Swapping side chains on a nanobody against acyl carrier protein

The target is an acyl carrier protein from Bacteria candidate phyla: MASIEERVRDLVIEQLGVKPEDVTPEASFIDDLGADSLDTVELVMAFEEAFDLEIPDEDAEKMVTVGDAVKYLESRQTS

The starting nanobody, numbered sequentially rather than by an antibody scheme: EVQLVESGGGLVQAGGSLRLSCVASGIELDIFWVAWYRQPPGNERDWVATIIDRVEWYADSVKGRFTVSRDNAKNTLYLQMNSLEPEDTATYYCWDGDRKIWGQGTLVTVSS

Predicted starting complex, target first:
Amino acid sequence: MASIEERVRDLVIEQLGVKPEDVTPEASFIDDLGADSLDTVELVMAFEEAFDLEIPDEDAEKMVTVGDAVKYLESRQTS
Amino acid sequence: EVQLVESGGGLVQAGGSLRLSCVASGIELDIFWVAWYRQPPGNERDWVATIIDRVEWYADSVKGRFTVSRDNAKNTLYLQMNSLEPEDTATYYCWDGDRKIWGQGTLVTVSS
């Protein structure tokens, strides 16, 4: 089973069309990976589907970098 | 002020091991998101490994050879490097992801 960070990285690469080496924990979706507002919405939806959970808008707003997303999703994987 | 200070670098023979330390100083004691980077001579800085809370990430080039760990009582992050190769020669930096600050770096030289 792929780890949380592997799954997040794969989704980011797939959704944003970026190089794997550019997807690092400090990389900002908007500033570093070139995401626009539509991209960020689609990315959050992809996370919700892949991890079978709902991400409130207030939490999605805090996901600035790849590391932020990994940290959030890891905290929500209680089982 | 929070500062990151790396130590433990030095000269080591190929196949050897070395453990780097990154000590966080300041009034904040939690280090939840810390990463190691390295800059080989004449090259760009490359990501090596990250620990966020209890999740560990590794670059493919070091996976299985390097291990990150954390000692919260000492505010210290460690990078255990095993099976070192000359290609691992670089200045190693730690990075705090929550505060977006870099350490000063510690040089690791791996000779054949």

All structures and binding outcomes here are computer predictions, not measurements.

Problem 1. Compared with the starting design, our first parent, does the T50V version have better predicted binding?

Solution. No, predicted binding declines. The swap replaces the hydroxyl of Thr50, in the binder's CDR2 loop, with a methyl group, giving a greasier side chain of similar size. Neither version settles into a reliable position on the target, so there are no contacts to explain the drop. Thr50 stays.

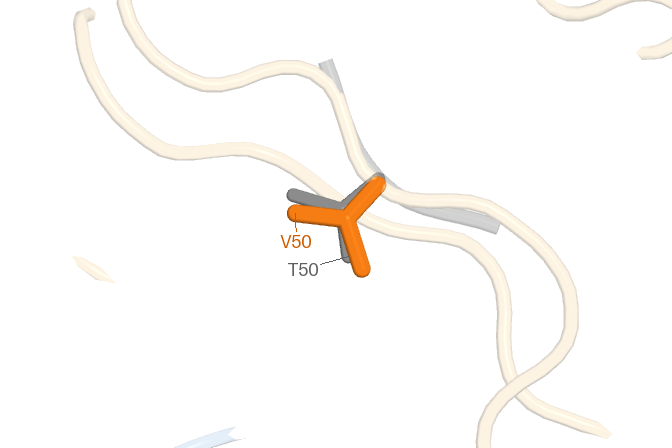
T50V, with the old binder laid onto the new pose, the old side chain gray and the new one orange; target residues, blue in these close-ups, are too distant to appear here. Only one of the repeated predictions is pictured each time, with dashes for its possible hydrogen bonds; only those that persist from model to model count as bonds in the text.

Problem 2. Is G97R harmful or helpful?

Solution. Helpful, the prediction says. With glycine at this CDR3 position, the binder has no dependable placement. With arginine it docks, and Arg97 forms salt bridges to the target's Glu26 and Asp68. A long, positively charged side chain suits this pair of acids and plausibly anchors the whole binder. This design becomes the parent.

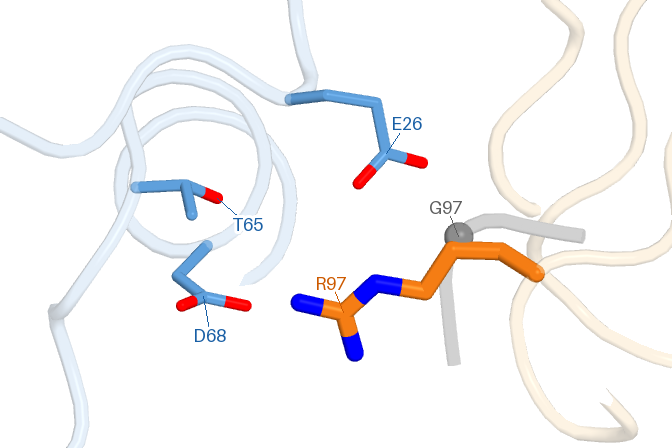
G97R beside the target's Glu26, Thr65 and Asp68.

Problem 3. How does predicted binding shift, if at all, with W33Y?

Solution. It doesn't shift appreciably. Trp33, in CDR1, lies against the target's Pro25, Gly67 and Asp68 and hydrogen-bonds to Glu26. The smaller tyrosine keeps a bond to Glu26 but rests only on Gly67. Meanwhile the binder's Ile52 gains contact with the target's Val70, and Arg97 gains a hydrogen bond to the target's Thr65. Gains and losses may simply cancel. The parent keeps Trp33.

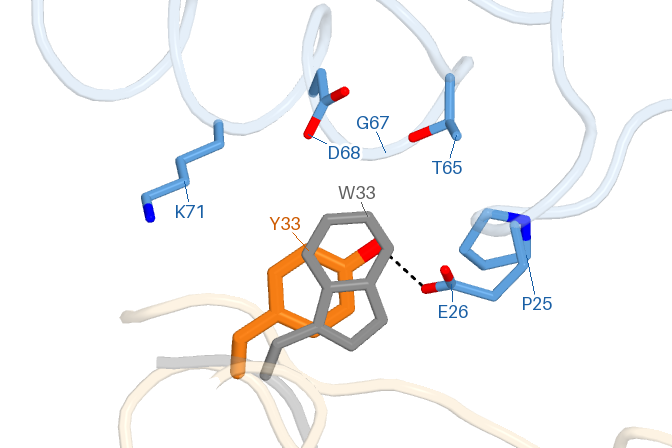
W33Y among the target's Pro25, Glu26, Thr65, Gly67, Asp68 and Lys71.

Problem 4. Does the R54M version improve on the parent's predicted binding?

Solution. No, the two are on a par. Arg54, in CDR2, only grazes the target's Glu74, and methionine does the same. Removing a positive charge near an acid might seem costly, but in this pose the two are hardly engaged, so there is probably little to lose. Arg54 remains.

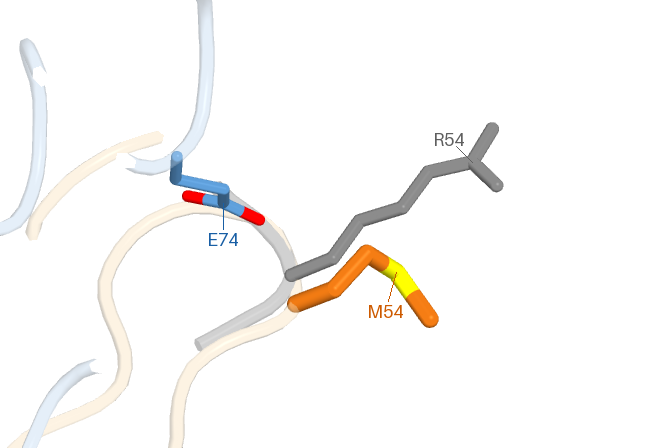
R54M near the target's Glu74.

Problem 5. Is the double swap F32D/D53L harmful or helpful?

Solution. Helpful, according to the model. In CDR1, Phe32 leans on the target's Lys71, and aspartate keeps that contact while adding a salt bridge. In CDR2, Asp53 holds its negative charge close to that of the target's Glu74. Leucine removes this repulsion and nestles against the target's Lys71, Glu74 and Ser75, where the carbon stems of the long charged side chains offer some nonpolar surface.

Both changes make chemical sense, but they arrive together, so neither can be given the credit alone. Both pass into the new parent.

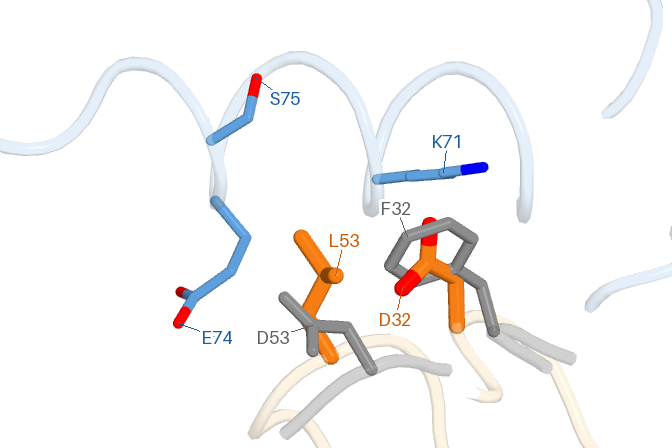
F32D/D53L with the target's Lys71, Glu74 and Ser75.

Problem 6. What shift, if any, does L29I bring to predicted binding?

Solution. None to speak of. Neither leucine nor isoleucine at this CDR1 position makes lasting contact with the target. Moving a branch in a nonpolar side chain away from the interface evidently matters little, and the parent retains Leu29.

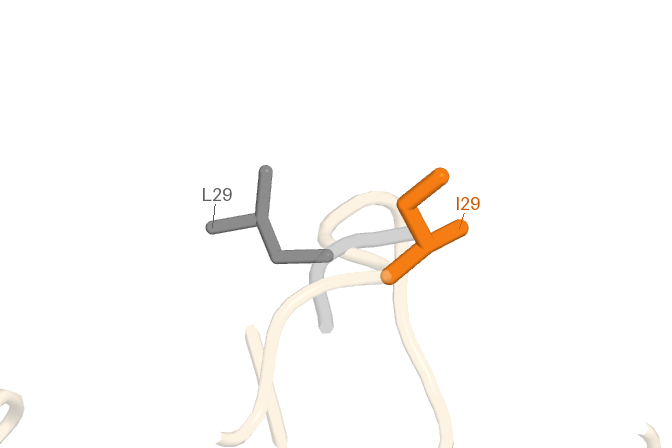
L29I, with no target residue near enough to be drawn.

Problem 7. Against the present parent, does the W33Y version have better predicted binding?

Solution. Yes, predicted binding improves. Here Trp33 covers the target's Pro25, Gly67 and Asp68 but has no hydrogen bond to Glu26. Tyrosine supplies that bond and still rests on Gly67. As in step 3, the binder's Ile52 reaches the target's Val70 and Arg97 bonds to Thr65. The binder's Asp32, however, loses both its packing and its salt bridge with Lys71.

Why does a formerly neutral swap now help? One reading is that the Glu26 bond is a real gain this time, whereas in step 3 tryptophan already made it. A swap's value can depend on the rest of the design. Tyr33 is carried forward.

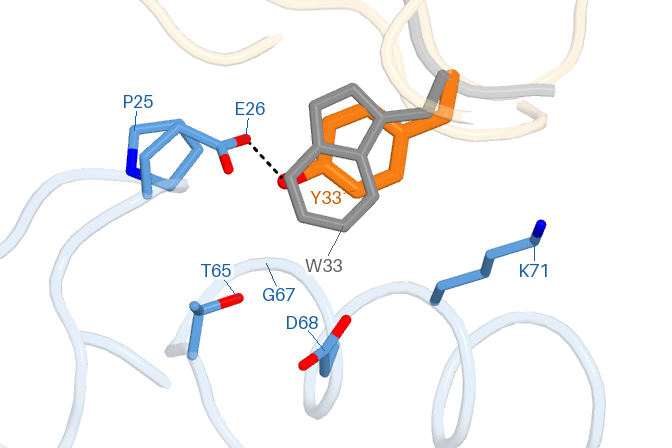
W33Y with the target's Pro25, Glu26, Thr65, Gly67, Asp68 and Lys71.

Problem 8. Is I52M harmful or helpful?

Solution. Very harmful, by prediction. Ile52, in CDR2, sits on Gly67, Val70 and Lys71, along one target helix, and methionine touches the same residues. Elsewhere, the binder's Val55 slips off the target's Ile4. Two other changes look favorable: Tyr33 bonds to the backbone of the target's Pro25, and the binder's Lys63 is no longer close to the like-charged Arg9 of the target.

These contacts do not account for so large a fall. Perhaps a long, flexible chain fits this spot less snugly than a compact, branched one. Ile52 stays.

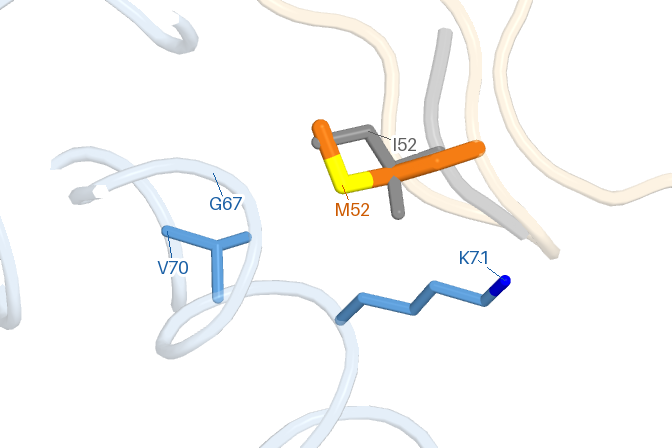
I52M against the target's Gly67, Val70 and Lys71.

Problem 9. How does predicted binding move, if at all, with I52V?

Solution. It moves sharply downward. Valine keeps isoleucine's branch but is one carbon shorter. It touches the target's Lys71 while losing Gly67 and Val70, and the binder's Val55 again leaves Ile4. Taken with step 8, this suggests that being nonpolar is not enough at position 52, which seems to need both the reach and the shape of isoleucine. The parent is unchanged.

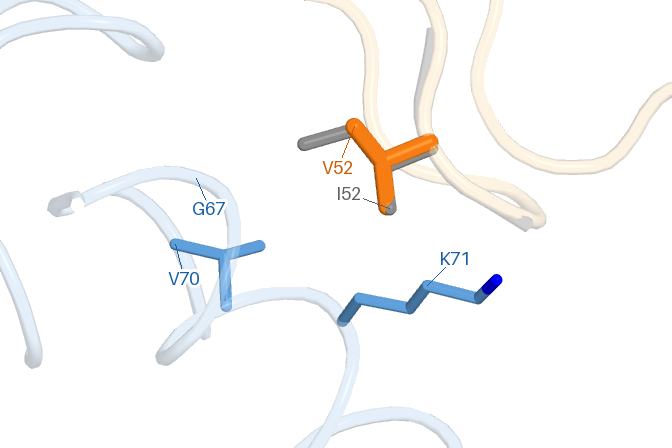
I52V beside the target's Gly67, Val70 and Lys71.

Problem 10. Does the D32E version do better than the parent in predicted binding?

Solution. No, it is about level. The binder's Asp32 now only brushes the target's Lys71, and the longer glutamate restores both packing and a salt bridge. That bridge brings no evident benefit, just as its loss did not prevent the gain in step 7. It may be worth little because exposed charges give up favorable contact with water when they pair. Asp32 is kept.

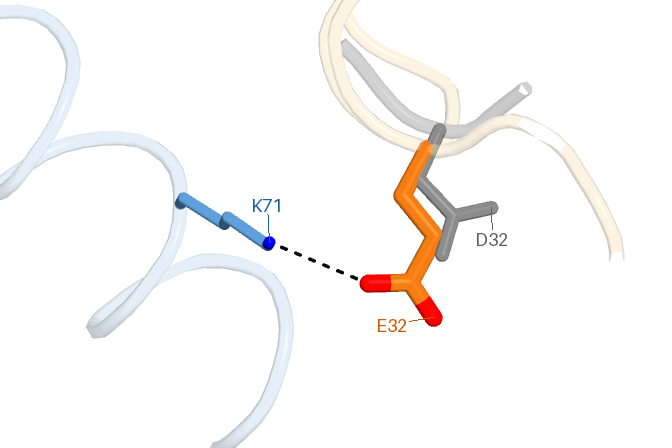
D32E next to the target's Lys71.

Problem 11. Is T50P/R54Y harmful or helpful?

Solution. Severely harmful, the model suggests. In the parent's CDR2, Thr50 rests on the target's Pro25, while Arg54 by now lies against Glu74 and forms a salt bridge with it. The variant has no trustworthy pose at all.

Proline lacks a backbone hydrogen-bond donor and could distort the strand leading into the loop. Tyrosine removes a charge pairing and adds a bulky ring. Either or both may be responsible, and the neutral result of step 4 does not settle it, since Arg54 was scarcely engaged then. Neither swap is kept.

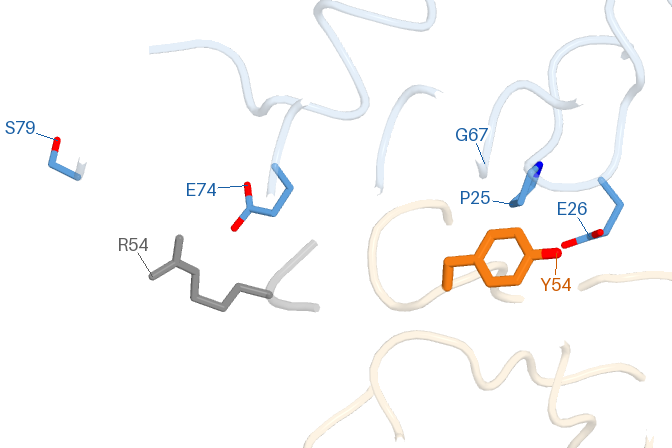
R54Y, with the variant laid onto the parent's pose, and the target's Pro25, Glu26, Gly67, Glu74 and Ser79.

Problem 12. Which way, if either, does V55H shift predicted binding?

Solution. Steeply downward. Val55, in CDR2, tucks between two target helices, touching Ile4 and Glu5 on one and Val70 and Glu74 on the other. With histidine, the model can no longer place the binder reliably. A larger, more polar ring probably cannot fit into this partly greasy niche. Val55 remains.

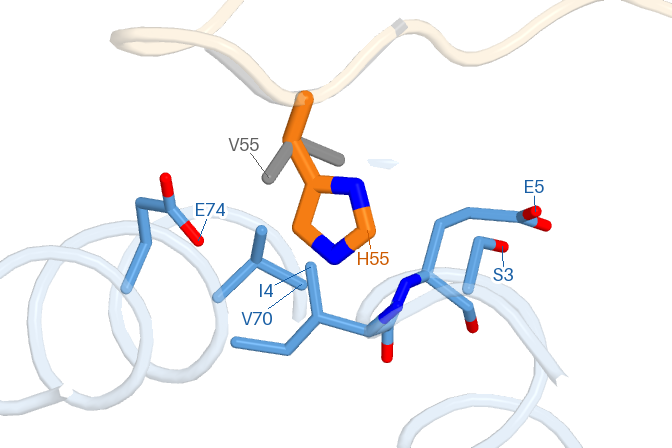
V55H, with the variant laid onto the parent's pose, among the target's Ser3, Ile4, Glu5, Val70 and Glu74.

Problem 13. Does the R97Y version have better predicted binding than the parent?

Solution. No, it falls a long way. Arg97 bridges to the target's Glu26 and Asp68 and hydrogen-bonds to Thr65. Tyrosine does none of this and merely skims Pro25. The target's Glu26 also loses its bond to the binder's Tyr33 and its contact with Trp95.

Tyr33 finds new partners in the target's Asp68 and the backbone of Gly67 and Asp68, but these apparently do not compensate. Together with step 2, this points to arginine's charge and reach as an anchor that also keeps its neighbors in place. The parent keeps Arg97.

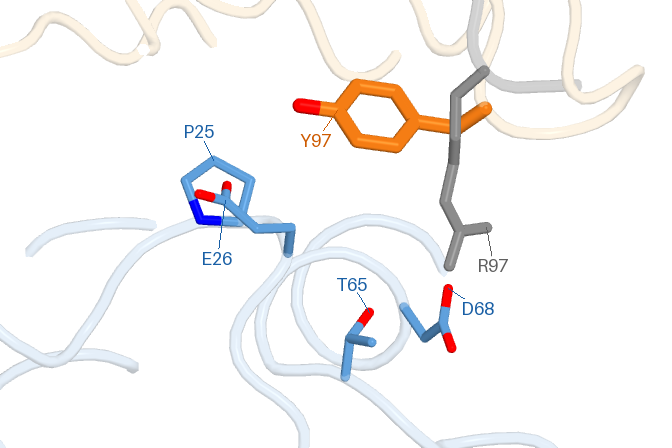
R97Y with the target's Pro25, Glu26, Thr65 and Asp68.

Problem 14. Is V55A harmful or helpful?

Solution. Harmful, as modelled. Where the binder's Val55 fits against the target's Ile4, Glu5, Val70 and Glu74, alanine loses Ile4 and only grazes the rest. A new hydrogen bond from the backbone of the binder's Arg54 to Glu74 does not make up the difference. Alanine seems to underfill the niche that histidine probably crowds, with a milder penalty. Valine is retained.

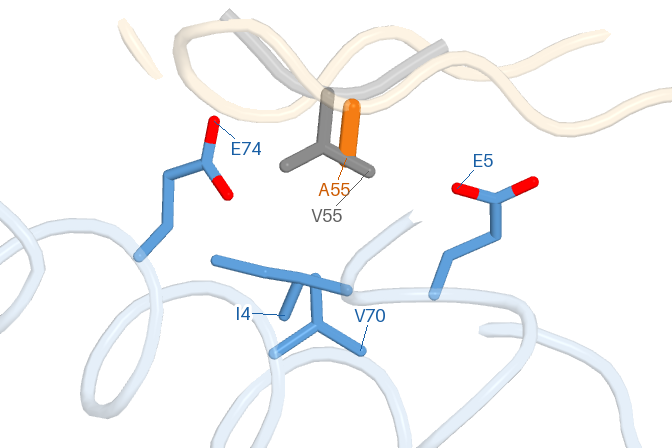
V55A near the target's Ile4, Glu5, Val70 and Glu74.

Problem 15. How does predicted binding shift, if at all, with I31F?

Solution. It shifts upward. Neither isoleucine nor phenylalanine at this CDR1 position touches the target consistently, and the only contact change is that the binder's Val55 loses Ile4. The contacts do not explain the gain, though the ring might influence how the loop sits. The result also cautions against blaming the falls in steps 8 and 9 on Ile4 alone. Phe31 joins the parent.

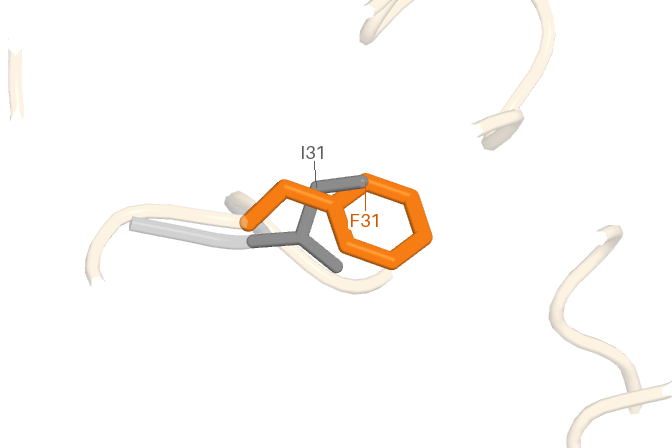
I31F, with no target residue close enough to be shown.

Problem 16. Set against this parent, does the Y33W version improve predicted binding?

Solution. No, predicted binding declines. Tryptophan spreads over the target's Pro25, Gly67 and Asp68 but gives up tyrosine's hydrogen bond to Glu26. The binder's Trp57, Trp95 and Arg97 also lose their respective contacts with the target's Arg9, Glu26 and Thr65. Across steps 3, 7 and 16, tyrosine comes out ahead whenever tryptophan lacks the Glu26 bond, which suggests that this bond and the surrounding fit matter more than ring size. Tyr33 stays.

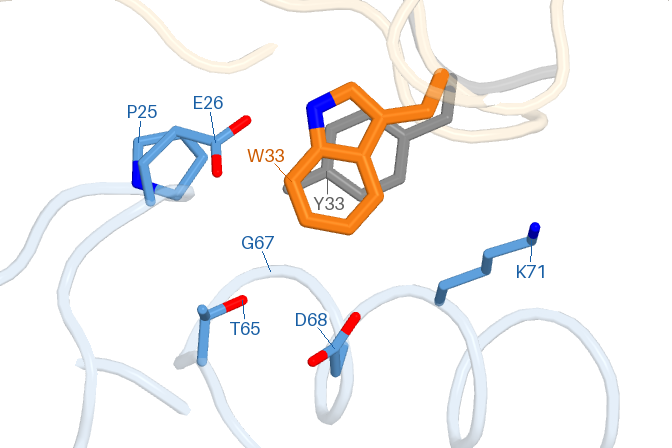
Y33W among the target's Pro25, Glu26, Thr65, Gly67, Asp68 and Lys71.

The best design overall is the one from step 15, carrying I31F/F32D/W33Y/D53L/G97R. Its predicted binding is far better than that of the start, and its interface is modelled with confidence.

Its sequence is: EVQLVESGGGLVQAGGSLRLSCVASGIELDFDYVAWYRQPPGNERDWVATIILRVEWYADSVKGRFTVSRDNAKNTLYLQMNSLEPEDTATYYCWDRDRKIWGQGTLVTVSS

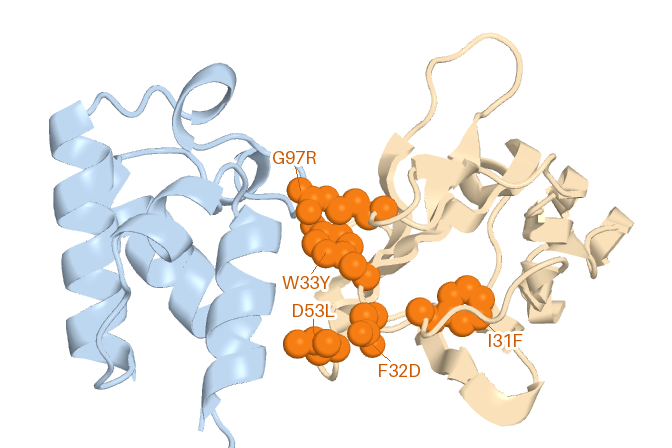
The whole final complex, with the target pale blue, the binder pale orange and the side chains that differ from the start as orange spheres.

What does this target want from a binder? The predictions favor arginine at position 97, pairing with the target's Glu26 and Asp68 and bonding to Thr65, supported by tyrosine at 33 to hydrogen-bond to Glu26. Along the target's helices they favor closely fitted nonpolar side chains: isoleucine at 52 over Gly67, Val70 and Lys71, and valine at 55 against Glu5, Val70 and Glu74. Leucine at 53, in place of an acid facing Glu74, fits the pattern, though it is tested only as part of a pair. Phenylalanine at 31 is favored for reasons that remain unclear.

The binder's Thr50 and framework Trp47 cover the target's Pro25, Trp57 spreads from Glu5 and Arg9 to Val66 and Val70, Trp95 rests on Glu26, and Asp98 pairs with Lys71. Of these only Thr50 is ever swapped, so the importance of the others is inferred from the model's structure alone.

The predictions argue against giving up Arg97, changing the size or shape of the side chains at 52 and 55, returning to tryptophan at 33, and introducing valine at 50 or the T50P/R54Y pair. They also show little reward for pursuing a salt bridge from position 32.